Nanobody design against a Brevibacteriaceae single-stranded DNA-binding protein

Target, the single-stranded DNA-binding protein: MSLPVLDITGNLTNNPDLRFSPSGTAIANVHIAANDSRRNQSGEWETVRSLFLGATAFNENAETLGNASKGQRVRLIGRLQTEEWEDKQTGEKRSAIKLLVDFVSVYPPRQQGGAPQQHAGVQQGGWGDPNGAEPPF

Starting nanobody, numbered sequentially along the chain: QVQLQESGGGLVQAGGSLRLSCAASGISSDFLFVAWYRQTPGKQRERIAIINFLGSTSYVDSVKGRFTISRDDAKNTMYLQMNSLIPEDTAVYYCNLLMPRGWAIEEFWGRGTQVTVSS

In silico complex, binder last:
Amino acid sequence: MSLPVLDITGNLTNNPDLRFSPSGTAIANVHIAANDSRRNQSGEWETVRSLFLGATAFNENAETLGNASKGQRVRLIGRLQTEEWEDKQTGEKRSAIKLLVDFVSVYPPRQQGGAPQQHAGVQQGGWGDPNGAEPPF
Amino acid sequence: QVQLQESGGGLVQAGGSLRLSCAASGISSDFLFVAWYRQTPGKQRERIAIINFLGSTSYVDSVKGRFTISRDDAKNTMYLQMNSLIPEDTAVYYCNLLMPRGWAIEEFWGRGTQVTVSS
């Protein structure tokens, strides 16, 4: 007896909600967005279709995912399941397909941080002059 | 409950500008995208602008360069700035929001606001 396997690469739509159970089990909840995109006639990327999916990870996978942030690109491999719950506001019973994560890979961020404002005497670079390192103790 | 309310429609002369607003209440998580649709009588509803959770925007060709979608996260309000309006822009404009609610992905619609562009 097995659940369907999904291998999905996409962007996190929210910061992971990392929590720990009373027994110390790490739990991380996220949503992921995957897009099917094509270049259009102008050479610009255009999203054709999207998939949005909730995912839960446990233990080491949860901690790995918990170090990621909204917008970060990740690859999740796991098993699809129906999740059932009760809406806290309405009392309505709800269900949705959710990914139970077996594997997480978090891709490095592409952008490097830098000062967006440069005119107000912003110091160059993060590399330091030895002079800046000492008195500040 | 999530509720969407459009405003800012009305009558405007060709060449004029309008800014539509879409106020969202009951939002408890990040939206996945916001879109503006429009519908003229006898035609299917058309998505004309979209902004996603990463801030990326897309427009249909008929409004590119004239319309700008934006958002104000502090007010949970999304905007459509419409410049250089032409009579063909006359339509009912709808705000559309997609977001998670629990584990489900849910879609919400506003009631629409009429925009009429006179020549």

None of these binders was made or assayed, and all structures and binding effects are predictions.

1. The first candidate added p.Leu32Phe, p.Val34Trp and p.Ser56Tyr to the starting template. Leu32, in CDR1, lay against target Thr13 and Phe52, while Val34 and CDR2's Ser56 had no lasting target contact. The predicted effect was strongly negative. No reliable pose emerged. Position 34 usually faces a nanobody's core, so tryptophan may have crowded the fold.

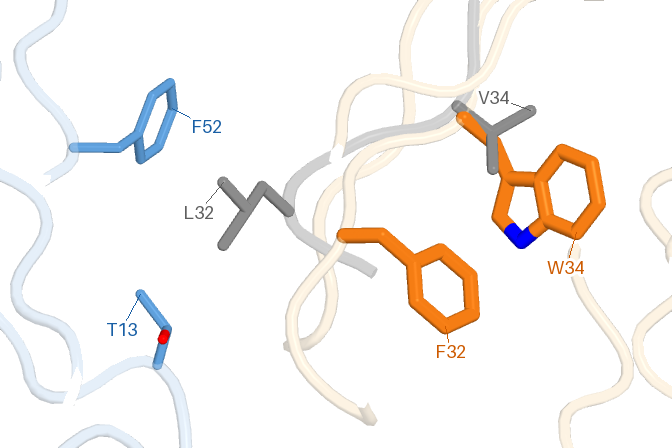
p.Leu32Phe and p.Val34Trp on the template's pose near target Thr13 and Phe52, with old side chains gray, new ones orange and target residues blue. The close-ups each come from a single predicted structure, whose polar contacts are dashed; the description keeps to bonds found in a majority of the models.

2. Next, p.Leu32Phe and p.Ser56Tyr were combined with p.Phe33Gly, which replaced a ring that only grazed target Phe52. This candidate was predicted to bind better and became the template. Phe32 added target His31 to leucine's partners, and Tyr56 hydrogen-bonded to target Arg110 and rested on Pro116 and Pro136. Gly33 made no stable contact. The new rings probably covered more surface, and the first result now seemed attributable to Trp34, the retained Phe33, or both.

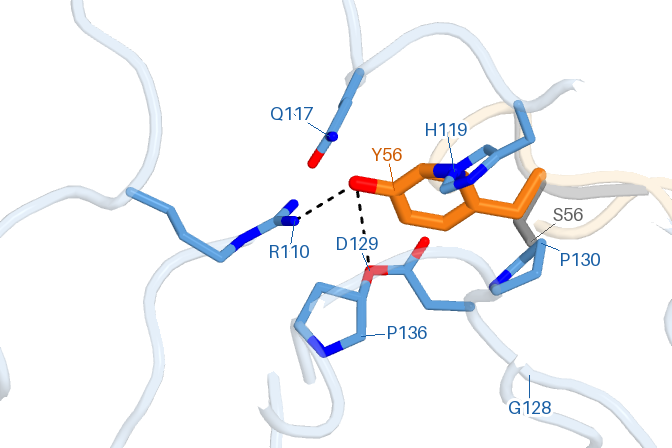
p.Ser56Tyr with target Arg110, Pro116 and Pro136, the old binder overlaid on the new pose.

3. This candidate carried p.Gly33Phe, p.Arg101Ser and p.Trp103Phe. Gly33 had no regular partner. In CDR3, Arg101 formed a salt bridge with target Asp87, close to the like-charged Arg94, and Trp103 spread across target Asn29, His31, Gly54, Ala55, Glu83, Trp85 and Lys98. Predicted binding was much worse, and the complex could not be modelled with confidence. Losing the salt bridge while shrinking so well-connected a ring was a plausible cause, though restoring Phe33 may also have mattered.

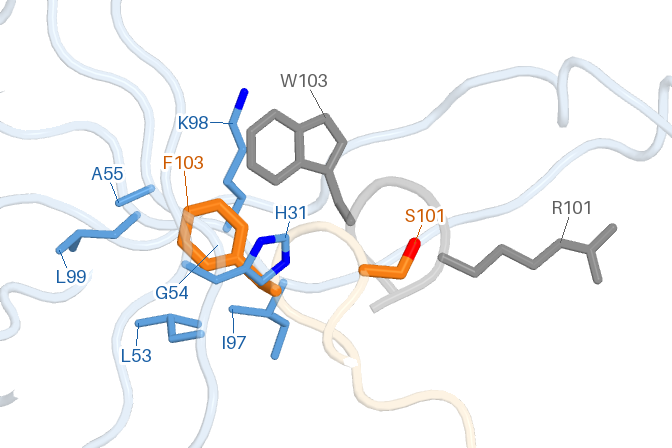
p.Trp103Phe and p.Arg101Ser on the template's pose, with target His31, Gly54, Ala55 and Lys98.

4. The substitutions p.Phe53Ser and p.Pro100Ser altered a CDR2 ring seated on target Asn11, Leu12, Thr13 and Ala33, and a CDR3 proline against target His31. Their predicted effect was sharply negative, leaving no dependable pose. Serine presumably could neither cover the phenylalanine's patch nor stiffen the loop as proline does.

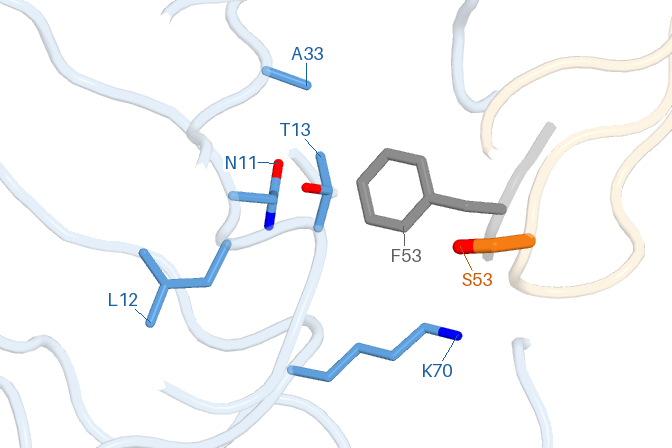
p.Phe53Ser on the template's pose, with target Asn11, Leu12, Thr13 and Ala33.

5. Here p.Tyr56Arg, p.Arg101Leu and p.Ala104Gly came together. Tyr56 had engaged target Arg110 and two prolines, Arg101 target Asp87, and Ala104 target Trp85. The candidate was predicted to bind worse. In a shifted pose, Arg56 met target Gln124 and paired with Glu134 but sat near the positive Arg110. Leu101 leaned on target Arg94, and Gly104 made only glancing contacts. The new salt bridge apparently did not repay the lost one and the added repulsion.

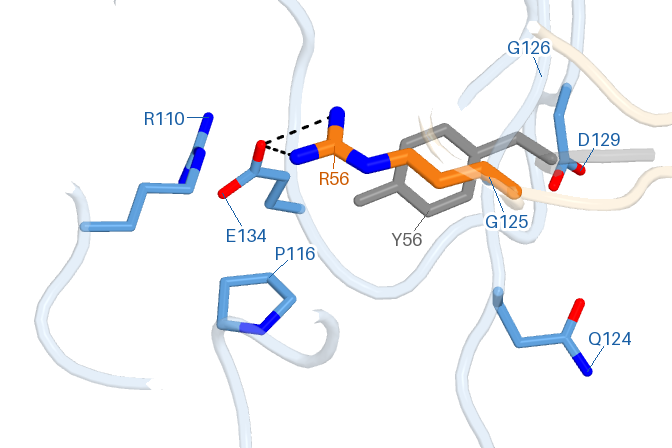
p.Tyr56Arg with target Arg110, Gln124 and Glu134.

6. Neither residue changed by p.Gly33Ala and p.Asn52Ile had a persistent target contact. The predicted effect was negative. The pose moved, Ile52 brushed target Asn35, Ala33 found no partner, and binder Lys64 gained a salt bridge to target Glu46. These contacts did not explain the decline.

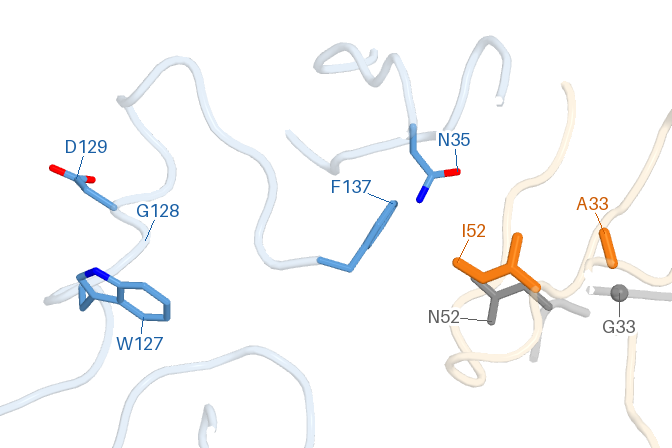
p.Asn52Ile and p.Gly33Ala with target Asn35 and Trp127.

7. Three side chains shrank with p.Phe32Leu, p.Trp103Phe and p.Ala104Gly. Phe32 and Trp103 had shared target His31 among their partners, and Ala104 had touched target Trp85. Binding was predicted to be worse. As the pose shifted, Leu32 lost His31, and Phe103 kept only target Glu83, Trp85 and Lys98. Gly104 made a backbone hydrogen bond to His31, which probably could not make up for the reduced aromatic coverage.

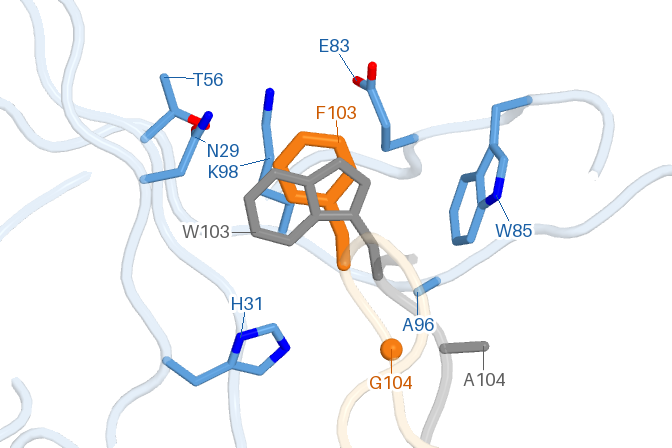
p.Trp103Phe and p.Ala104Gly with target Asn29, His31, Glu83, Trp85 and Lys98.

8. This candidate paired p.Leu54Met with p.Met99Ala. Leu54, in CDR2, lay on target Asn11, whereas Met99, in CDR3, had no consistent contact. The predicted effect was strongly positive, and it became the template. Met54 settled on target Gly71, and Ala99 stayed out of contact. The pose shifted, giving framework Gln1 a backbone hydrogen bond to target Gln89, and framework Arg47 hydrogen bonds with target Gln123 and Gln124. The gain may have come from this reseating of the whole binder, but neither substitution was tested alone.

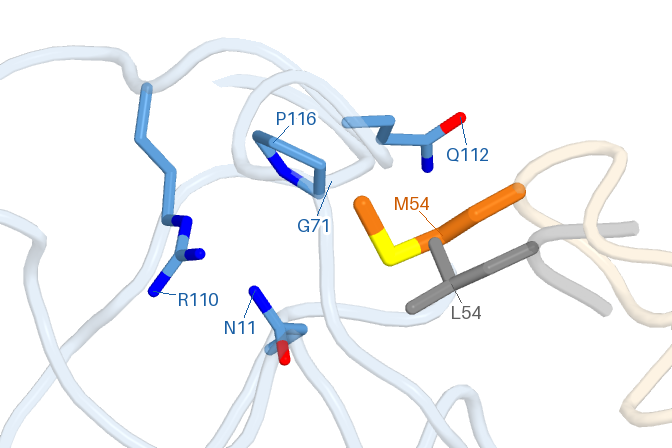
p.Leu54Met with target Asn11 and Gly71.

9. The next substitutions were p.Asp30Ser, p.Gly33Ala and p.Pro100Leu. Asp30 and Gly33 only skimmed target Asn14 and Trp127, respectively, while Pro100 rested on target His31. The candidate was predicted to bind far worse and had no trustworthy pose. Proline's rigidity may have been missed, or even a methyl group at 33 may have been unwelcome.

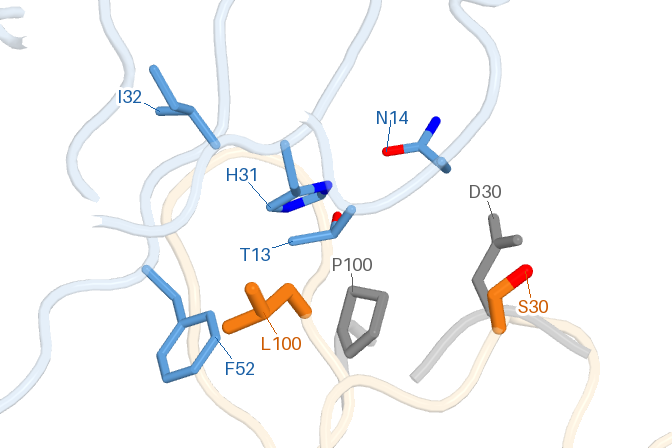
p.Pro100Leu and p.Asp30Ser on the template's pose, with target Asn14 and His31.

10. With p.Met54Trp, p.Tyr56Ile and p.Trp103Arg, three contacting residues changed. Met54 had touched target Gly71, Tyr56 now lay along target Val122, Gly128, Asp129 and Pro130, and Trp103 occupied its broad site. The predicted effect was heavily negative, with no settled binding mode. Arginine was probably a poor replacement for a flat ring beside target Lys98, although the other changes could have contributed.

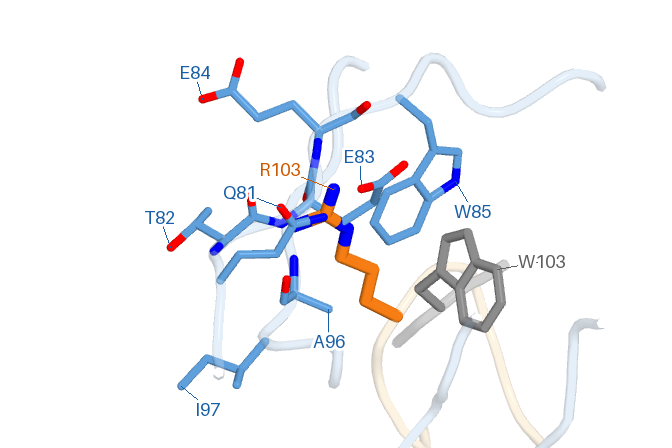
p.Trp103Arg on the template's pose, with target Glu83, Trp85 and Ala96.

11. Two polar residues were altered by p.Asn52Ser and p.Glu106Gln. Asn52 now hydrogen-bonded to the backbone of target Trp127, and Glu106 formed a salt bridge with target Arg94. Much worse binding was predicted. Neither replacement held a contact, the pose shifted, and binder Ala35 and Arg47 lost interactions with target Trp127, Gln123 and Gln124. Serine was likely too short, and glutamine lacked the charge.

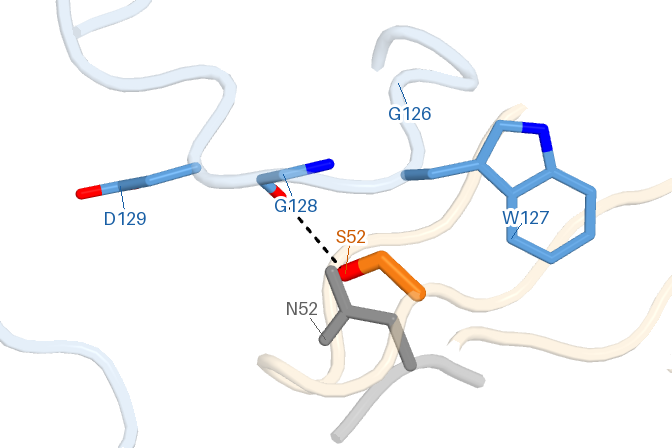
p.Asn52Ser with target Gly126, Trp127 and Gly128.

12. This candidate introduced p.Gly33Met, p.Asn52Trp and p.Gly102His. Gly33 and Asn52 had adjoined target Trp127, and Gly102 had lightly touched target His31 and Trp85. It was predicted to bind far worse. The binder adopted a different pose, with Met33 on target Phe58 and Trp52 on target Asn59, Glu60 and Asp102. His102 hydrogen-bonded to target Glu83 and contacted Trp85. The added bulk probably did not fit the earlier arrangement.

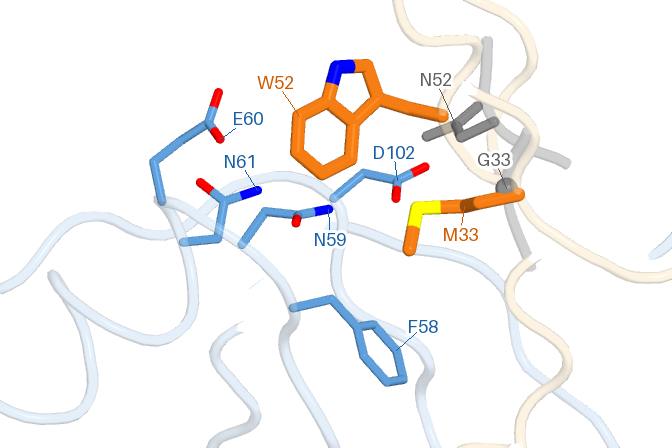
p.Asn52Trp and p.Gly33Met with target Phe58, Asn59, Glu60 and Asp102, the old binder overlaid on the new pose.

13. The pair p.Asn52Met and p.Pro100Ser replaced the residues that met target Trp127's backbone and target His31. The predicted effect was strongly negative, and no credible pose remained. Methionine could not reproduce the amide's hydrogen bond, and serine may have loosened CDR3.

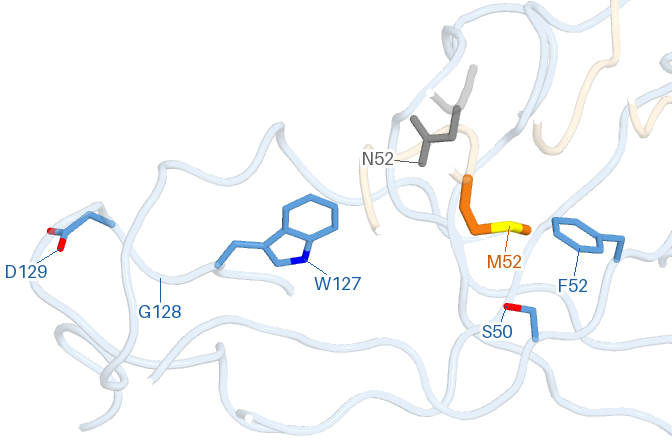
p.Asn52Met on the template's pose, with target Phe52, Trp127 and Gly128.

14. Next came p.Tyr56Asn and p.Arg101Ser, at the ring lying along the target's Val122–Pro130 loop and the arginine paired with target Asp87. This candidate was predicted to bind worse. Asn56 contacted target His119 and Pro130, with a backbone hydrogen bond to the former. Ser101 scarcely reached target Trp85 and Arg94, and binder Arg47 lost target Gln124. Any relief of repulsion from Arg94 seemed outweighed by the lost salt bridge and loop contacts.

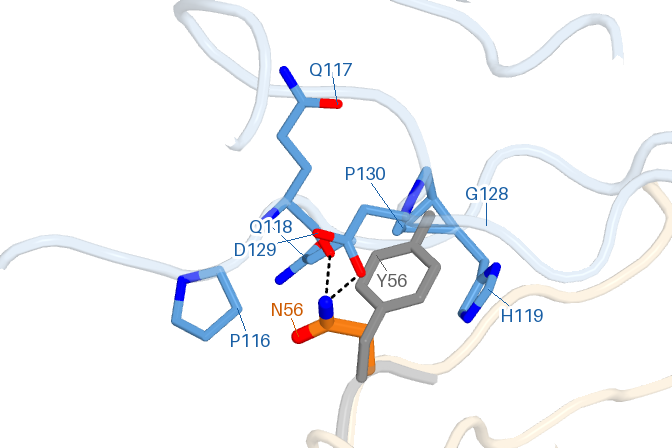
p.Tyr56Asn with target His119, Gly128, Asp129 and Pro130.

15. The substitutions p.Met54Thr and p.Pro100Gln changed the residues against target Gly71 and His31. Their predicted effect was markedly negative, with no convincing pose. Every candidate lacking Pro100 had lost its pose, suggesting that proline shaped CDR3, though it was never changed alone.

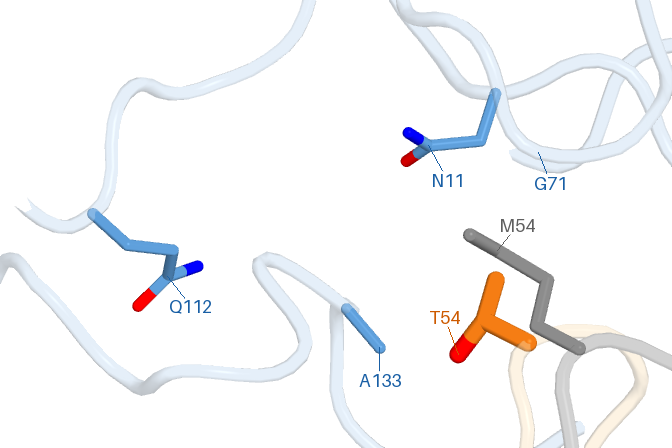
p.Met54Thr on the template's pose, with target Asn11 and Gly71.

16. Here p.Tyr56Ile accompanied p.Ile105Tyr. Tyr56 had covered part of the target loop, and Ile105, in CDR3, had leaned on target Phe52. Binding was predicted to be much worse. Tyr105 kept Phe52 and added target His31, but the pose shifted, Ile56 held no contact, and binder Arg47 again lost target Gln124. A branched side chain probably supported the loop less well than a flat ring.

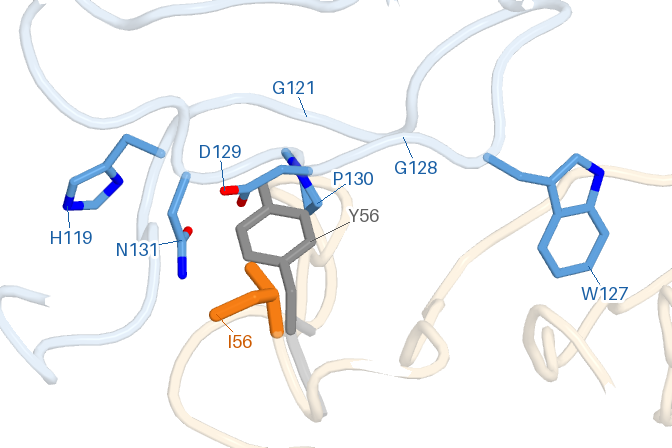
p.Tyr56Ile with target Gly128, Asp129 and Pro130.

17. This candidate combined p.Phe32Leu, p.Arg101Phe and p.Gly102Asn. Phe32 had touched target Thr13, His31 and Phe52, Arg101 had paired with target Asp87, and Gly102 had grazed target His31 and Trp85. The predicted effect was negative. Asn102 settled against Trp85, but Leu32 lost His31, Phe101 made only faint contacts, and binder Trp103 lost target Ala55. The lost salt bridge and smaller side chain at 32 were plausible causes.

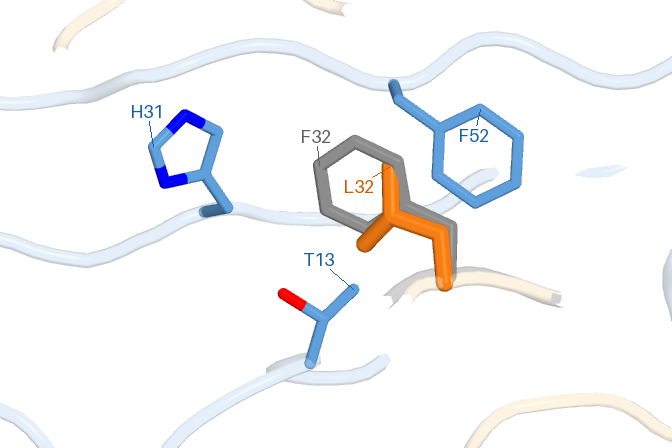
p.Phe32Leu with target Thr13, His31 and Phe52.

Candidate 8 was the best overall, carrying p.Leu32Phe, p.Phe33Gly, p.Leu54Met, p.Ser56Tyr and p.Met99Ala. It was predicted to bind far better than the start, with a confidently modelled interface.

Final nanobody: QVQLQESGGGLVQAGGSLRLSCAASGISSDFFGVAWYRQTPGKQRERIAIINFMGYTSYVDSVKGRFTISRDDAKNTMYLQMNSLIPEDTAVYYCNLLAPRGWAIEEFWGRGTQVTVSS

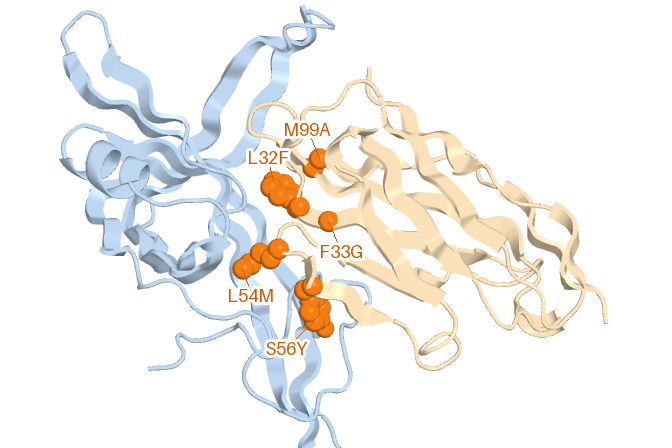
The final complex, with the target pale blue, the binder pale orange and side chains that differ from the start as orange spheres.

Substitutions always came in groups, so preferences at single positions remained inferences. On the target's strands, the predictions favored broad aromatic cover: binder Trp103 across the site around target His31, Trp85 and Lys98, binder Phe32 on target Thr13, His31 and Phe52, and binder Phe53 around target Asn11 to Thr13. They also favored a rigid proline at binder position 100, a flexible methionine at 54 and alanine at 99, with binder Arg101 and Glu106 pairing with target Asp87 and Arg94.

The target's Val122–Pro130 loop was best served by binder Tyr56's ring and hydrogen bonds from binder Asn52 and Arg47, although such a glycine-rich segment may be mobile. The predictions argued against enlarging binder Gly33 or Gly102, placing tryptophan at 34, replacing Asn52 or Pro100, shrinking the contacting rings, and removing either charged partner.